The target is a DUF2262 domain-containing protein from Bacillota.

Target sequence: MLEIKDFIRNDEETDDRYICFNVNKCVKIFNKSIEDIEELRINIKNETLLENIISLINSYLKWLNQCEAVLKTYYEGELGEKVYDEWFNDIEVYSTDITFNSSQDYGATIYCGDQVIRDHILEVDFNQMNFEAIRLNG

Starting nanobody, numbered sequentially along its chain: EVQLVESGGGVVQPGRSLRLSCAASGFNFRIYSMHWVRQAPGKGLEWIGNINFGGGTNYNPSLKSLVTISRDDSTNTLYLQMNSLRAEDTAIYYCARQGIGRPNLNYWGKGTLVTVSS

Backbone model:
């Protein structure tokens, strides 16, 4: 569980609609530990106080670590590739952007790689706790 | 720590070719888009081009017939091949790393000077 003290403001972001945070605590995305804290960015709309949404942030992070079945279903459907039993465990997470405009308007993009499509970065978009898209970058 | 070290600069005659290298360390080089940028004396930065994960390239249209960007992921090395060099190609040449999912270049080398002089 993240606490307010775990959030570190990242002033290098230039979008003035948001305050960008990194997290100075061990966090997992797709059940993989984030090794470079600069590669997890949580963007919170300026009008929103962190203490008012931190419970939602923790719930969303939990869901992102439990979304294997959802991700597998849409990966196979969108990309036409069949995955194997350990596929989710083999995903390498490179970077993550999470954005909270409000408690009813939030989402994430996760930049990752797998062992099926090896020469591309997978850009996985979620709208709240729903799959939105997978894009290939490479 | 992220490090980018350019080499291969020097004095060359007009019409010659030159290959610059950028040695990368401290990060997973293979997955990052890498860029070449130059700065002529008294001028602003000029983007030369980039090479993405998987090897795709994009070039400044004014330079695309004169330059080639390549990478060797086994040696963590970025290359810039320049052909038919002219005096106006005199500049400091930088390599730079683009952040994943971001438009900006977040780490830069110190640059290598190329002087094209007869």
């Amino acid at each position: 569980m993240l606490e307010i003290k775990d959030f570190i403001r990242n002033d290098e972001e230039t979008d003035d609609r948001y305050i960008c945070f990194n997290v100075n605590k061990c966090v997992k995305i797709f059940n993989k530990s984030i090794e470079d804290i600069e590669e997890l960015r949580i963007n919170i709309k300026n009008e929103t106080l962190l203490e008012n949404i931190i419970s939602l942030i923790n719930s969303y992070l939990k869901w992102l670590n439990q979304c294997e079945a959802v991700l597998k279903t849409y990966y196979e459907g969108e990309l036409g590739e069949k995955v194997y039993d350990e596929w989710f465990n083999d995903i390498e997470v490179y970077s993550t952007d999470i954005t909270f405009n409000s408690s009813q308007d939030y989402g994430a993009t996760i930049y990752c790689g797998d062992q099926v499509i090896r020469d591309h970065i997978l850009e996985v978009d979620f709208n709240q706790m729903n799959f939105e898209a997978i894009r290939l970058n490479g | 720590e992220v490090q980018l070290v350019e080499s291969g600069g020097g004095v060359v005659q007009p019409g010659r070719s030159l290959r610059l290298s950028c040695a990368a360390s401290g990060f997973n080089f293979r997955i990052y888009s890498m860029h070449w940028v130059r700065q002529a004396p008294g001028k602003g930065l000029e983007w030369i081009g980039n090479i993405n994960f998987g090897g795709g390239t994009n070039y400044n249209p004014s330079l695309k017939s004169l330059v080639t960007i390549s990478r060797d992921d086994s040696t963590n090395t970025l290359y810039l091949q320049m052909n038919s060099l002219r005096a106006e190609d005199t500049a400091i040449y930088y390599c730079a790393r683009q952040g994943i999912g971001r438009p900006n270049l977040n780490y830069w080398g110190k640059g290598t000077l190329v002087t094209v002089s007869s």

All structures and binding effects described here are predicted by computation, and none has been measured in a laboratory.

What happens when I31T replaces an isoleucine in the binder's CDR1 with threonine?

Prediction: I31T ranks lower than the starting design. I31 rests against the target's Y94, whereas the threonine variant cannot be placed on the target with confidence. A smaller, more polar side chain probably covers the aromatic ring less well. The starting sequence remains the working design.

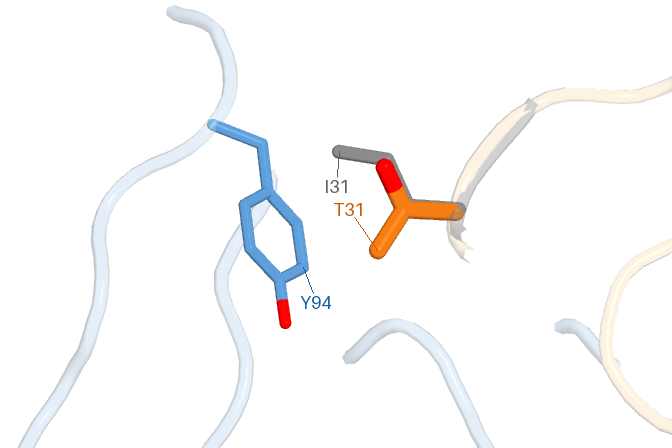
I31T is overlaid on the earlier pose near target Y94, with the old side chain in gray, the new one in orange and the target in blue. In every panel, a dashed line is a polar contact in that particular model; some don't hold up in repeat predictions, and the text doesn't count them.

How does the binder fare with R102P, a proline for an arginine in CDR3?

Prediction: The effect of R102P is negative in the model. R102 forms a salt bridge with target E13 and lies against target R41, despite their like charges. Proline has neither the charge nor the reach to do this, and it restricts the backbone, any of which may explain why the variant has no reliable pose. R102 stays.

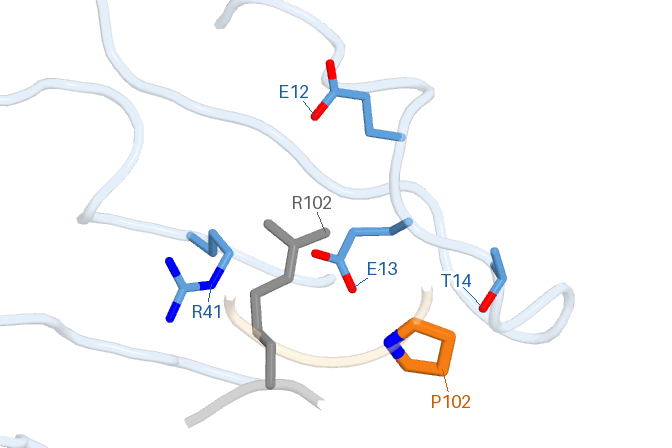
R102P is superimposed on the earlier pose beside target E12, E13, T14 and R41.

What follows from F53K, which exchanges an aromatic ring in CDR2 for a flexible, charged chain?

Prediction: With F53K, the modelled interface improves. F53 packs against target D119, H120 and I121, while K53 makes hydrogen bonds to target Y94 and to the backbone of R118 and H120. Elsewhere, binder R30 gains a salt bridge with target E92, and binder N52 settles against target G138. Lysine seems to reach polar groups that a phenyl ring cannot use. F53K enters the working design.

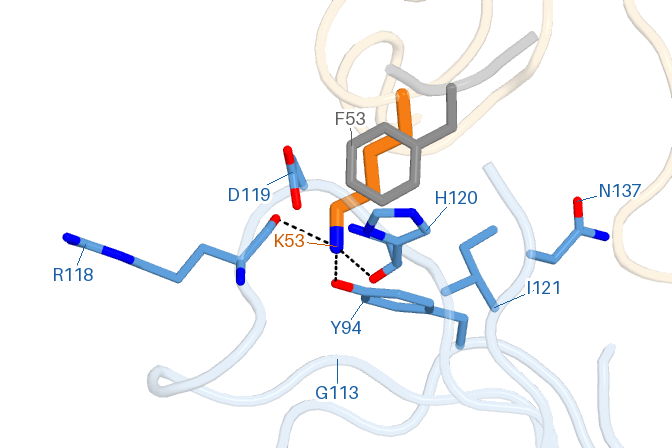
F53K is shown among target Y94, R118, D119, H120 and I121.

One position earlier in CDR2, what is the effect of N52R?

Prediction: N52R ranks far worse. N52 sits against G138, the last residue of the target chain, and with arginine the binder's placement becomes uncertain. The much longer side chain may not fit where asparagine does. The working design keeps N52.

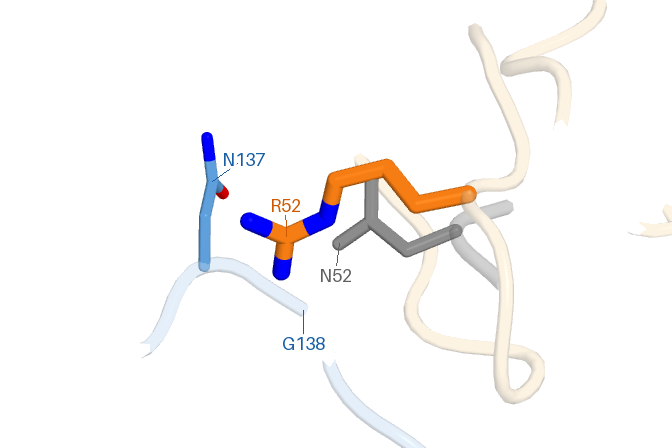
N52R appears next to target N137 and G138.

How does the interface respond to tryptophan in CDR3, through I100W?

Prediction: I100W brings a large predicted loss. I100 lies against target S95 and Y111, and no dependable pose emerges for the tryptophan variant. Both residues are hydrophobic, so the likely difficulty is shape, with a broad, rigid indole in a space suited to a compact branched chain. I100 is retained.

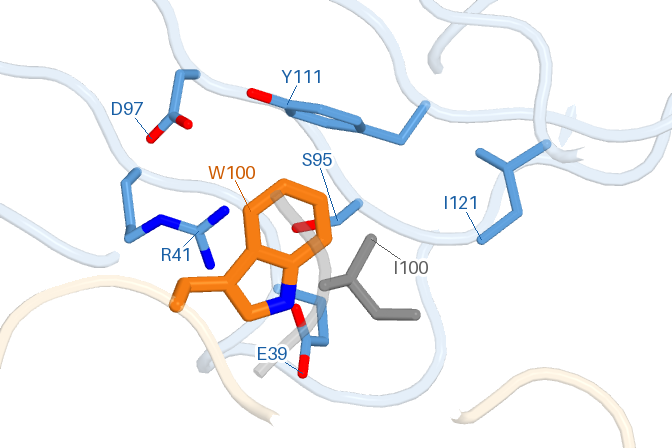
I100W is laid onto the earlier pose, with target E39, R41, S95, D97, Y111 and I121.

Where does K53H, a histidine in place of the CDR2 lysine, stand against the working design?

Prediction: K53H ranks far lower. The lysine bonds to target Y94 and to the backbone of R118 and H120, but the histidine variant yields no trustworthy arrangement. Histidine is shorter, stiffer and mostly uncharged, and probably cannot reach the same set of partners. K53 stays in place.

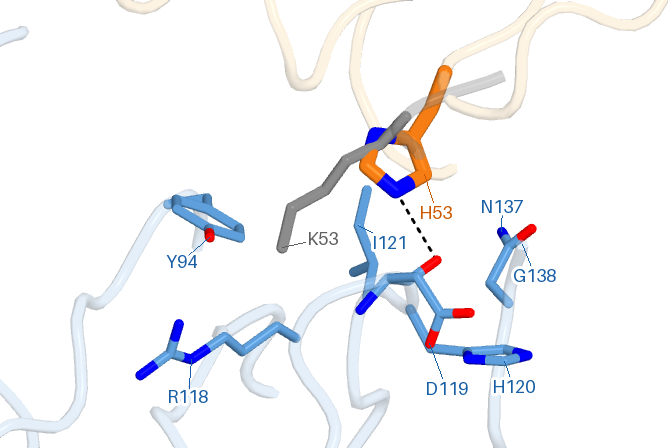
K53H is drawn with target Y94, R118, D119, H120 and I121.

What does Y32F do by removing the hydroxyl from a CDR1 tyrosine?

Prediction: The modelled interface deteriorates sharply with Y32F. Y32 makes a hydrogen bond to target E39, and with phenylalanine the model no longer settles on a pose. Since the ring is preserved, the result points to the hydroxyl, a good donor for a carboxylate. The change is dropped.

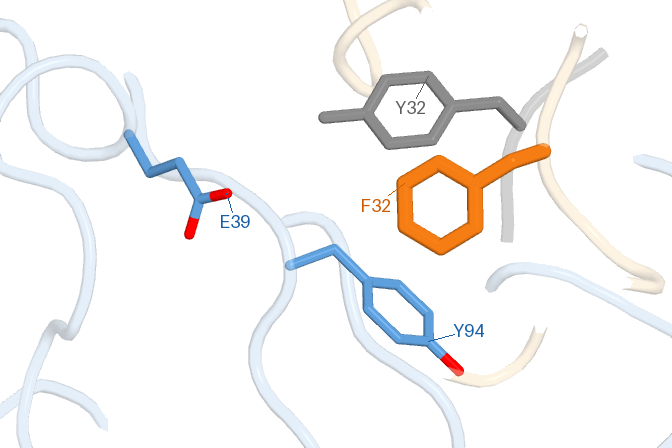
Y32F is seen alongside target E39 and Y94.

Suppose G54Y puts a tyrosine where CDR2 has a glycine. How does that variant rank?

Prediction: G54Y ranks much worse. G54 only grazes target D119, and the variant's position on the target is unresolved. Sparse contact need not mean spare room: the ring may crowd the target, or the loop may need a backbone shape that glycine adopts easily. G54 is kept.

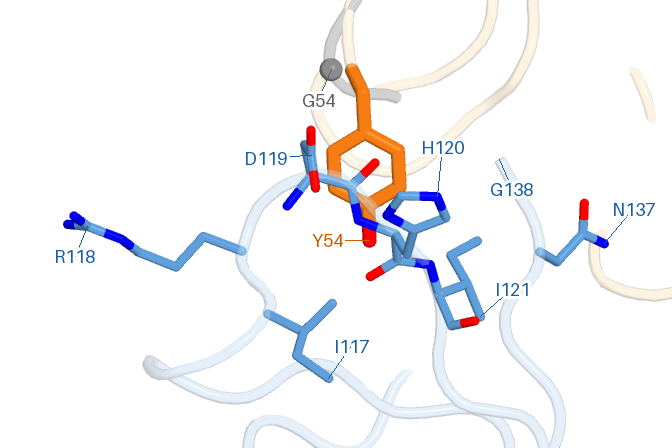
G54Y is overlaid on the earlier pose near target residues I117 to I121, N137 and G138.

What is the combined effect of I31V in CDR1, G54E in CDR2 and Y107N in CDR3?

Prediction: Together, I31V, G54E and Y107N give a predicted loss. V31 keeps the contact with target Y94 and adds target I121. The other two positions remain marginal, with 54 brushing target G138 instead of D119, and 107 brushing target D36 instead of E38.

The binder also shifts, losing its R30 salt bridge to target E92, its N52 contact with target G138 and its K53 hydrogen bond to target Y94. Those losses plausibly outweigh the extra packing, though no single change can be blamed. None is carried forward.

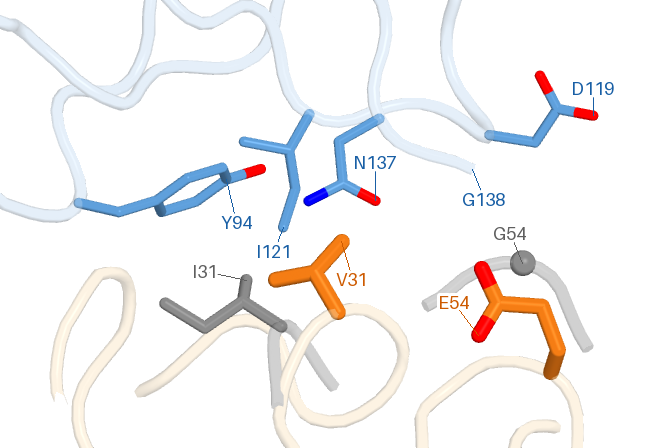
I31V and G54E are shown with target Y94, D119, I121, N137 and G138.

What comes of G99R, which gives a CDR3 glycine position a long, positive side chain?

Prediction: G99R ranks higher. G99 has no consistent contact with the target, whereas R99 lies along target E12, forms a salt bridge with it and donates a hydrogen bond to its backbone. Binder Y32 and I100 now both pack against target E39, and the I100 backbone bonds to target R41.

These additions appear to outweigh the closeness of R99 to the positive R41 and the loss of binder N52's contact with target G138. The working design now carries K53 and R99.

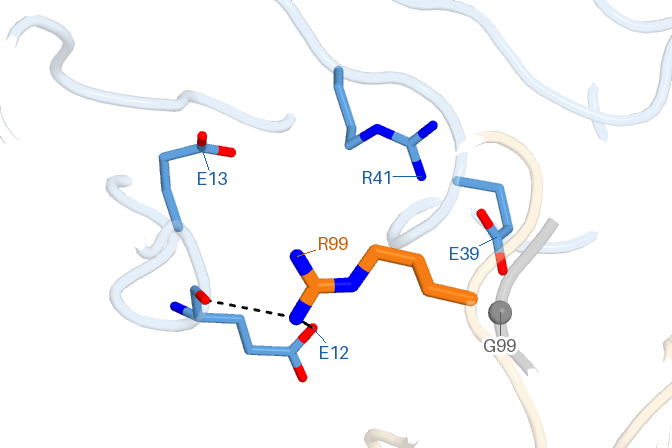
G99R is pictured with target E12, E13, E39 and R41.

How does Y107W, one aromatic residue for another in CDR3, compare?

Prediction: The predicted effect of Y107W is negative. In the working design, Y107 now makes a hydrogen bond to target E38, while W107 holds no stable contact. Tryptophan can also donate a hydrogen bond, but its ring nitrogen is presumably poorly placed for this glutamate. Y107 remains.

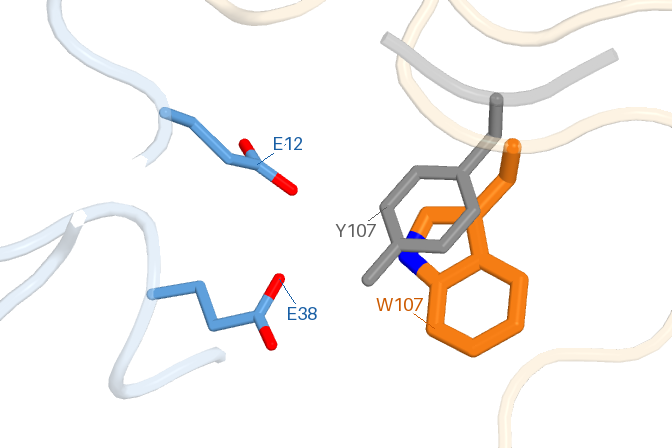
Y107W is displayed near target E12 and E38.

What happens when K53L in CDR2 is combined with N104I and Y107H in CDR3?

Prediction: The variant with K53L, N104I and Y107H ranks better. L53 gives up the lysine's contacts with target Y94 and the backbone of R118 and H120, and packs against target D119 and H120. I104 touches target E13, where N104 has no regular partner, and H107 preserves the hydrogen bond to target E38.

Binder R30 also gains a hydrogen bond to target Y94, and binder R99 adds packing and a salt bridge with target E38. These may compensate for the lysine's lost bonds, but this variant alone cannot apportion the credit. All three changes pass into the working design.

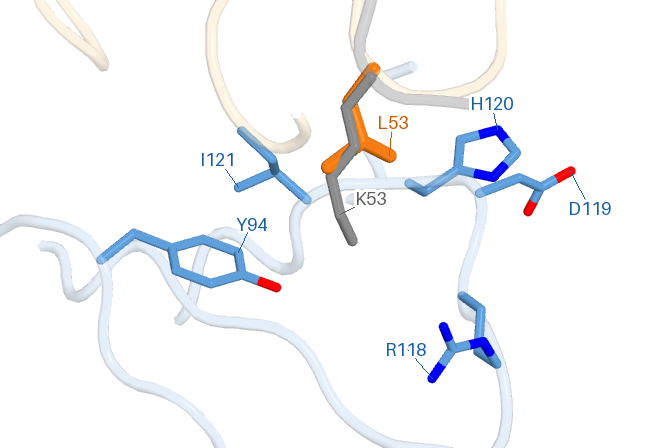
K53L is shown against target Y94, R118, D119, H120 and I121.

With L53 and I104 in place, what does H107Y, a return to tyrosine, do?

Prediction: H107Y yields a predicted gain. Both residues make a hydrogen bond to target E38, so the contacts do not explain the difference. The comparison does suggest that the previous gain comes from K53L, N104I or both, and arises in spite of the histidine. The working design takes Y107 back.

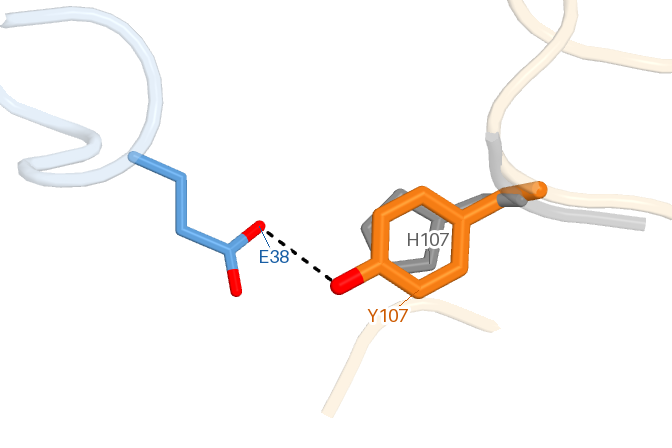
H107Y is drawn beside target E38.

How do three CDR3 changes, R99K, G101V and I104R, act together?

Prediction: With R99K, G101V and I104R, the modelled interface deteriorates greatly. R99 by now forms salt bridges with target E12, E38 and E39, whereas K99 pairs only with target E13. R104 also pairs with E13, replacing the packing of I104, currently against target E12. V101 presses on target R41 and Y111, which G101 scarcely reaches.

Binder Y32 loses its hydrogen bond and packing with target E39, and the I100 backbone loses its bond to target R41. Added positive charge seems no substitute for this network, although the three effects cannot be separated. The working design is unchanged.

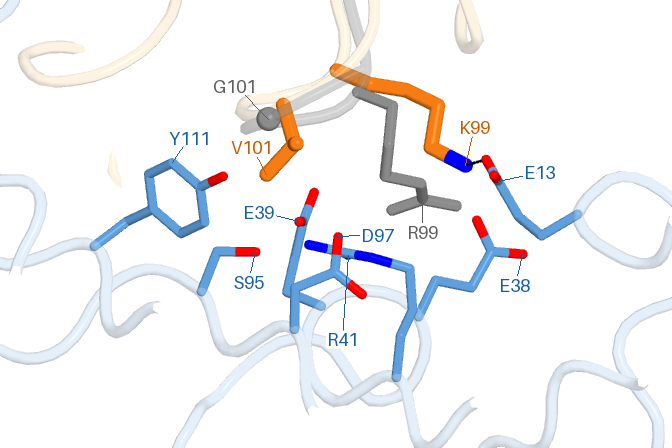
R99K and G101V appear with target E13, E38, E39, R41, S95, D97 and Y111.

What is the result of I100L, which swaps the CDR3 isoleucine at position 100 for its isomer?

Prediction: I100L ranks far lower. I100 packs against target E39, S95 and Y111, and its backbone bonds to target E39 and R41. L100 keeps the S95 contact and the R41 bond, but leaves E39 and Y111 and touches target Y94.

Binder R30 loses its links to target E92 and Y94, and binder Y32 stops packing against E39. New contacts from binder I31 and L53 to target I121, and a salt bridge from binder R97 to E39, do not make up the difference. Moving one methyl branch apparently alters how the neighbouring loops sit. I100 stays.

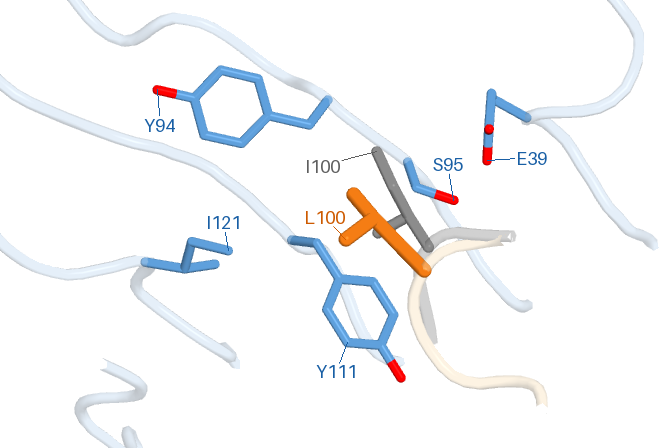
I100L is shown among target E39, Y94, S95, Y111 and I121.

And what of I100Q, a polar amide at the same position?

Prediction: The predicted effect of I100Q is strongly negative. In place of isoleucine's fit against target E39, S95 and Y111, there is no convincing pose. Taken with the tryptophan and leucine variants, this suggests that the site needs both a nonpolar surface and isoleucine's particular shape. The change is not adopted.

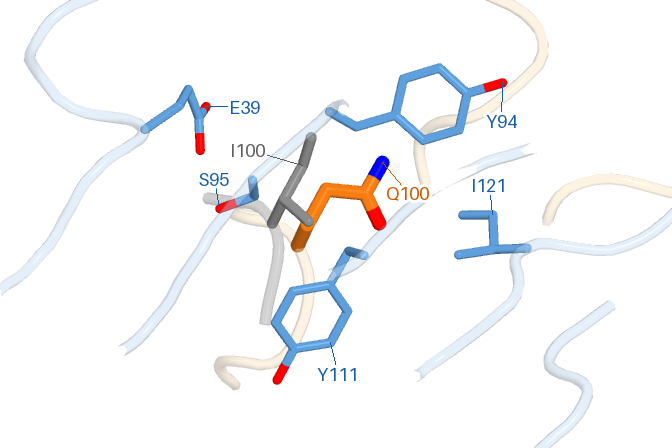
I100Q is pictured near target E39, Y94, S95, Y111 and I121.

Back in CDR1, how does a variant with I31W rank?

Prediction: I31W ranks far worse. I31 still leans on target Y94, while the tryptophan variant cannot be positioned reliably. An indole can stack on tyrosine in principle, but here it is probably too bulky. Given the loss with threonine as well, a medium-sized nonpolar side chain seems to suit this spot, and I31 is retained.

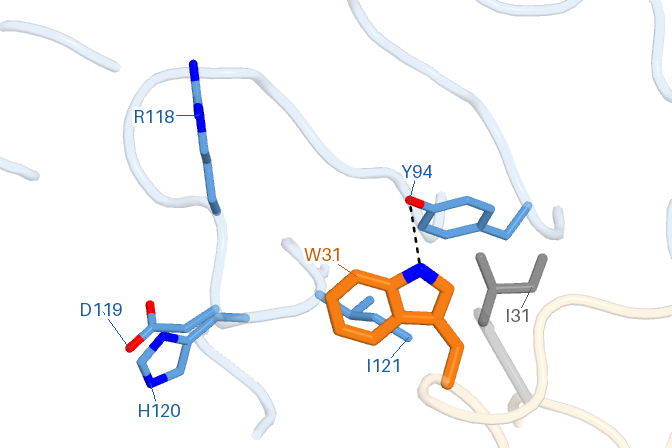
I31W is drawn with target Y94, R118, D119, H120 and I121.

What does Y32N do, replacing the CDR1 tyrosine with a short polar side chain?

Prediction: Y32N produces a predicted loss. Y32 makes hydrogen bonds to target D36 and E39 and packs against E39, whereas N32 has no lasting contact. The salt bridge between binder R97 and target D36 also disappears. Asparagine has a donor but little reach, and phenylalanine has the ring but no donor, so the position appears to need both. Y32 is kept.

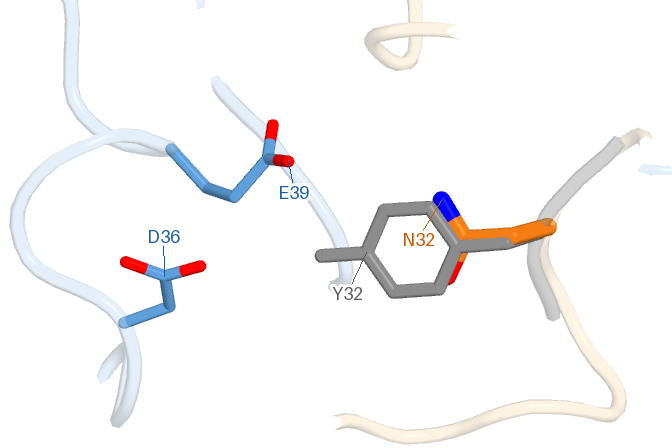
Y32N is shown next to target D36 and E39.

The best design overall is the working design reached with H107Y. It differs from the start by F53L, G99R and N104I, ranks far higher than the start, and has a confidently predicted interface.

Final sequence: EVQLVESGGGVVQPGRSLRLSCAASGFNFRIYSMHWVRQAPGKGLEWIGNINLGGGTNYNPSLKSLVTISRDDSTNTLYLQMNSLRAEDTAIYYCARQRIGRPILNYWGKGTLVTVSS

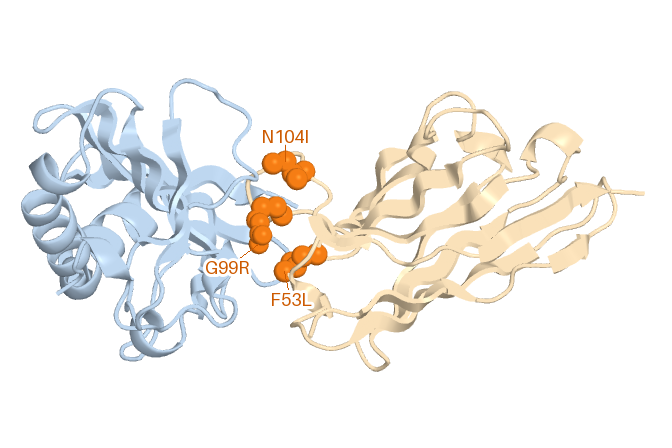
The whole final complex is shown with the target in pale blue, the binder in pale orange and the side chains that differ from the start as orange spheres.

Against this target, the predictions favor a binder that meets the acidic residues with well-placed arginines and tyrosines. Binder R99 bridges to target E12, E38 and E39, binder R102 to E13 and D97, binder R97 to D36, and binder R30 to E92, although positions 30 and 97 are never varied. Nearness to target R41 appears tolerable when an arginine also has acidic partners. Tyrosine is preferred at binder position 32, where it bonds to target D36 and E39, and at 107, where it bonds to target E38.

For packing, the predictions favor medium-sized aliphatic side chains. Binder I100 is especially sensitive, with its side chain against target E39, S95 and Y111 and its backbone bonded to E39 and R41. Binder I31 covers target Y94. Binder L53, against target D119 and H120, and I104, against target E12, are supported only as a pair, and lysine at 53 ranks above both phenylalanine and histidine.

The predictions argue against tryptophan at binder positions 31, 100 and 107, arginine at 52, tyrosine at 54 and proline at 102, and against polar replacements for I31 or I100. Changes that look conservative also call for care, since Y32F and I100L each bring a large predicted loss.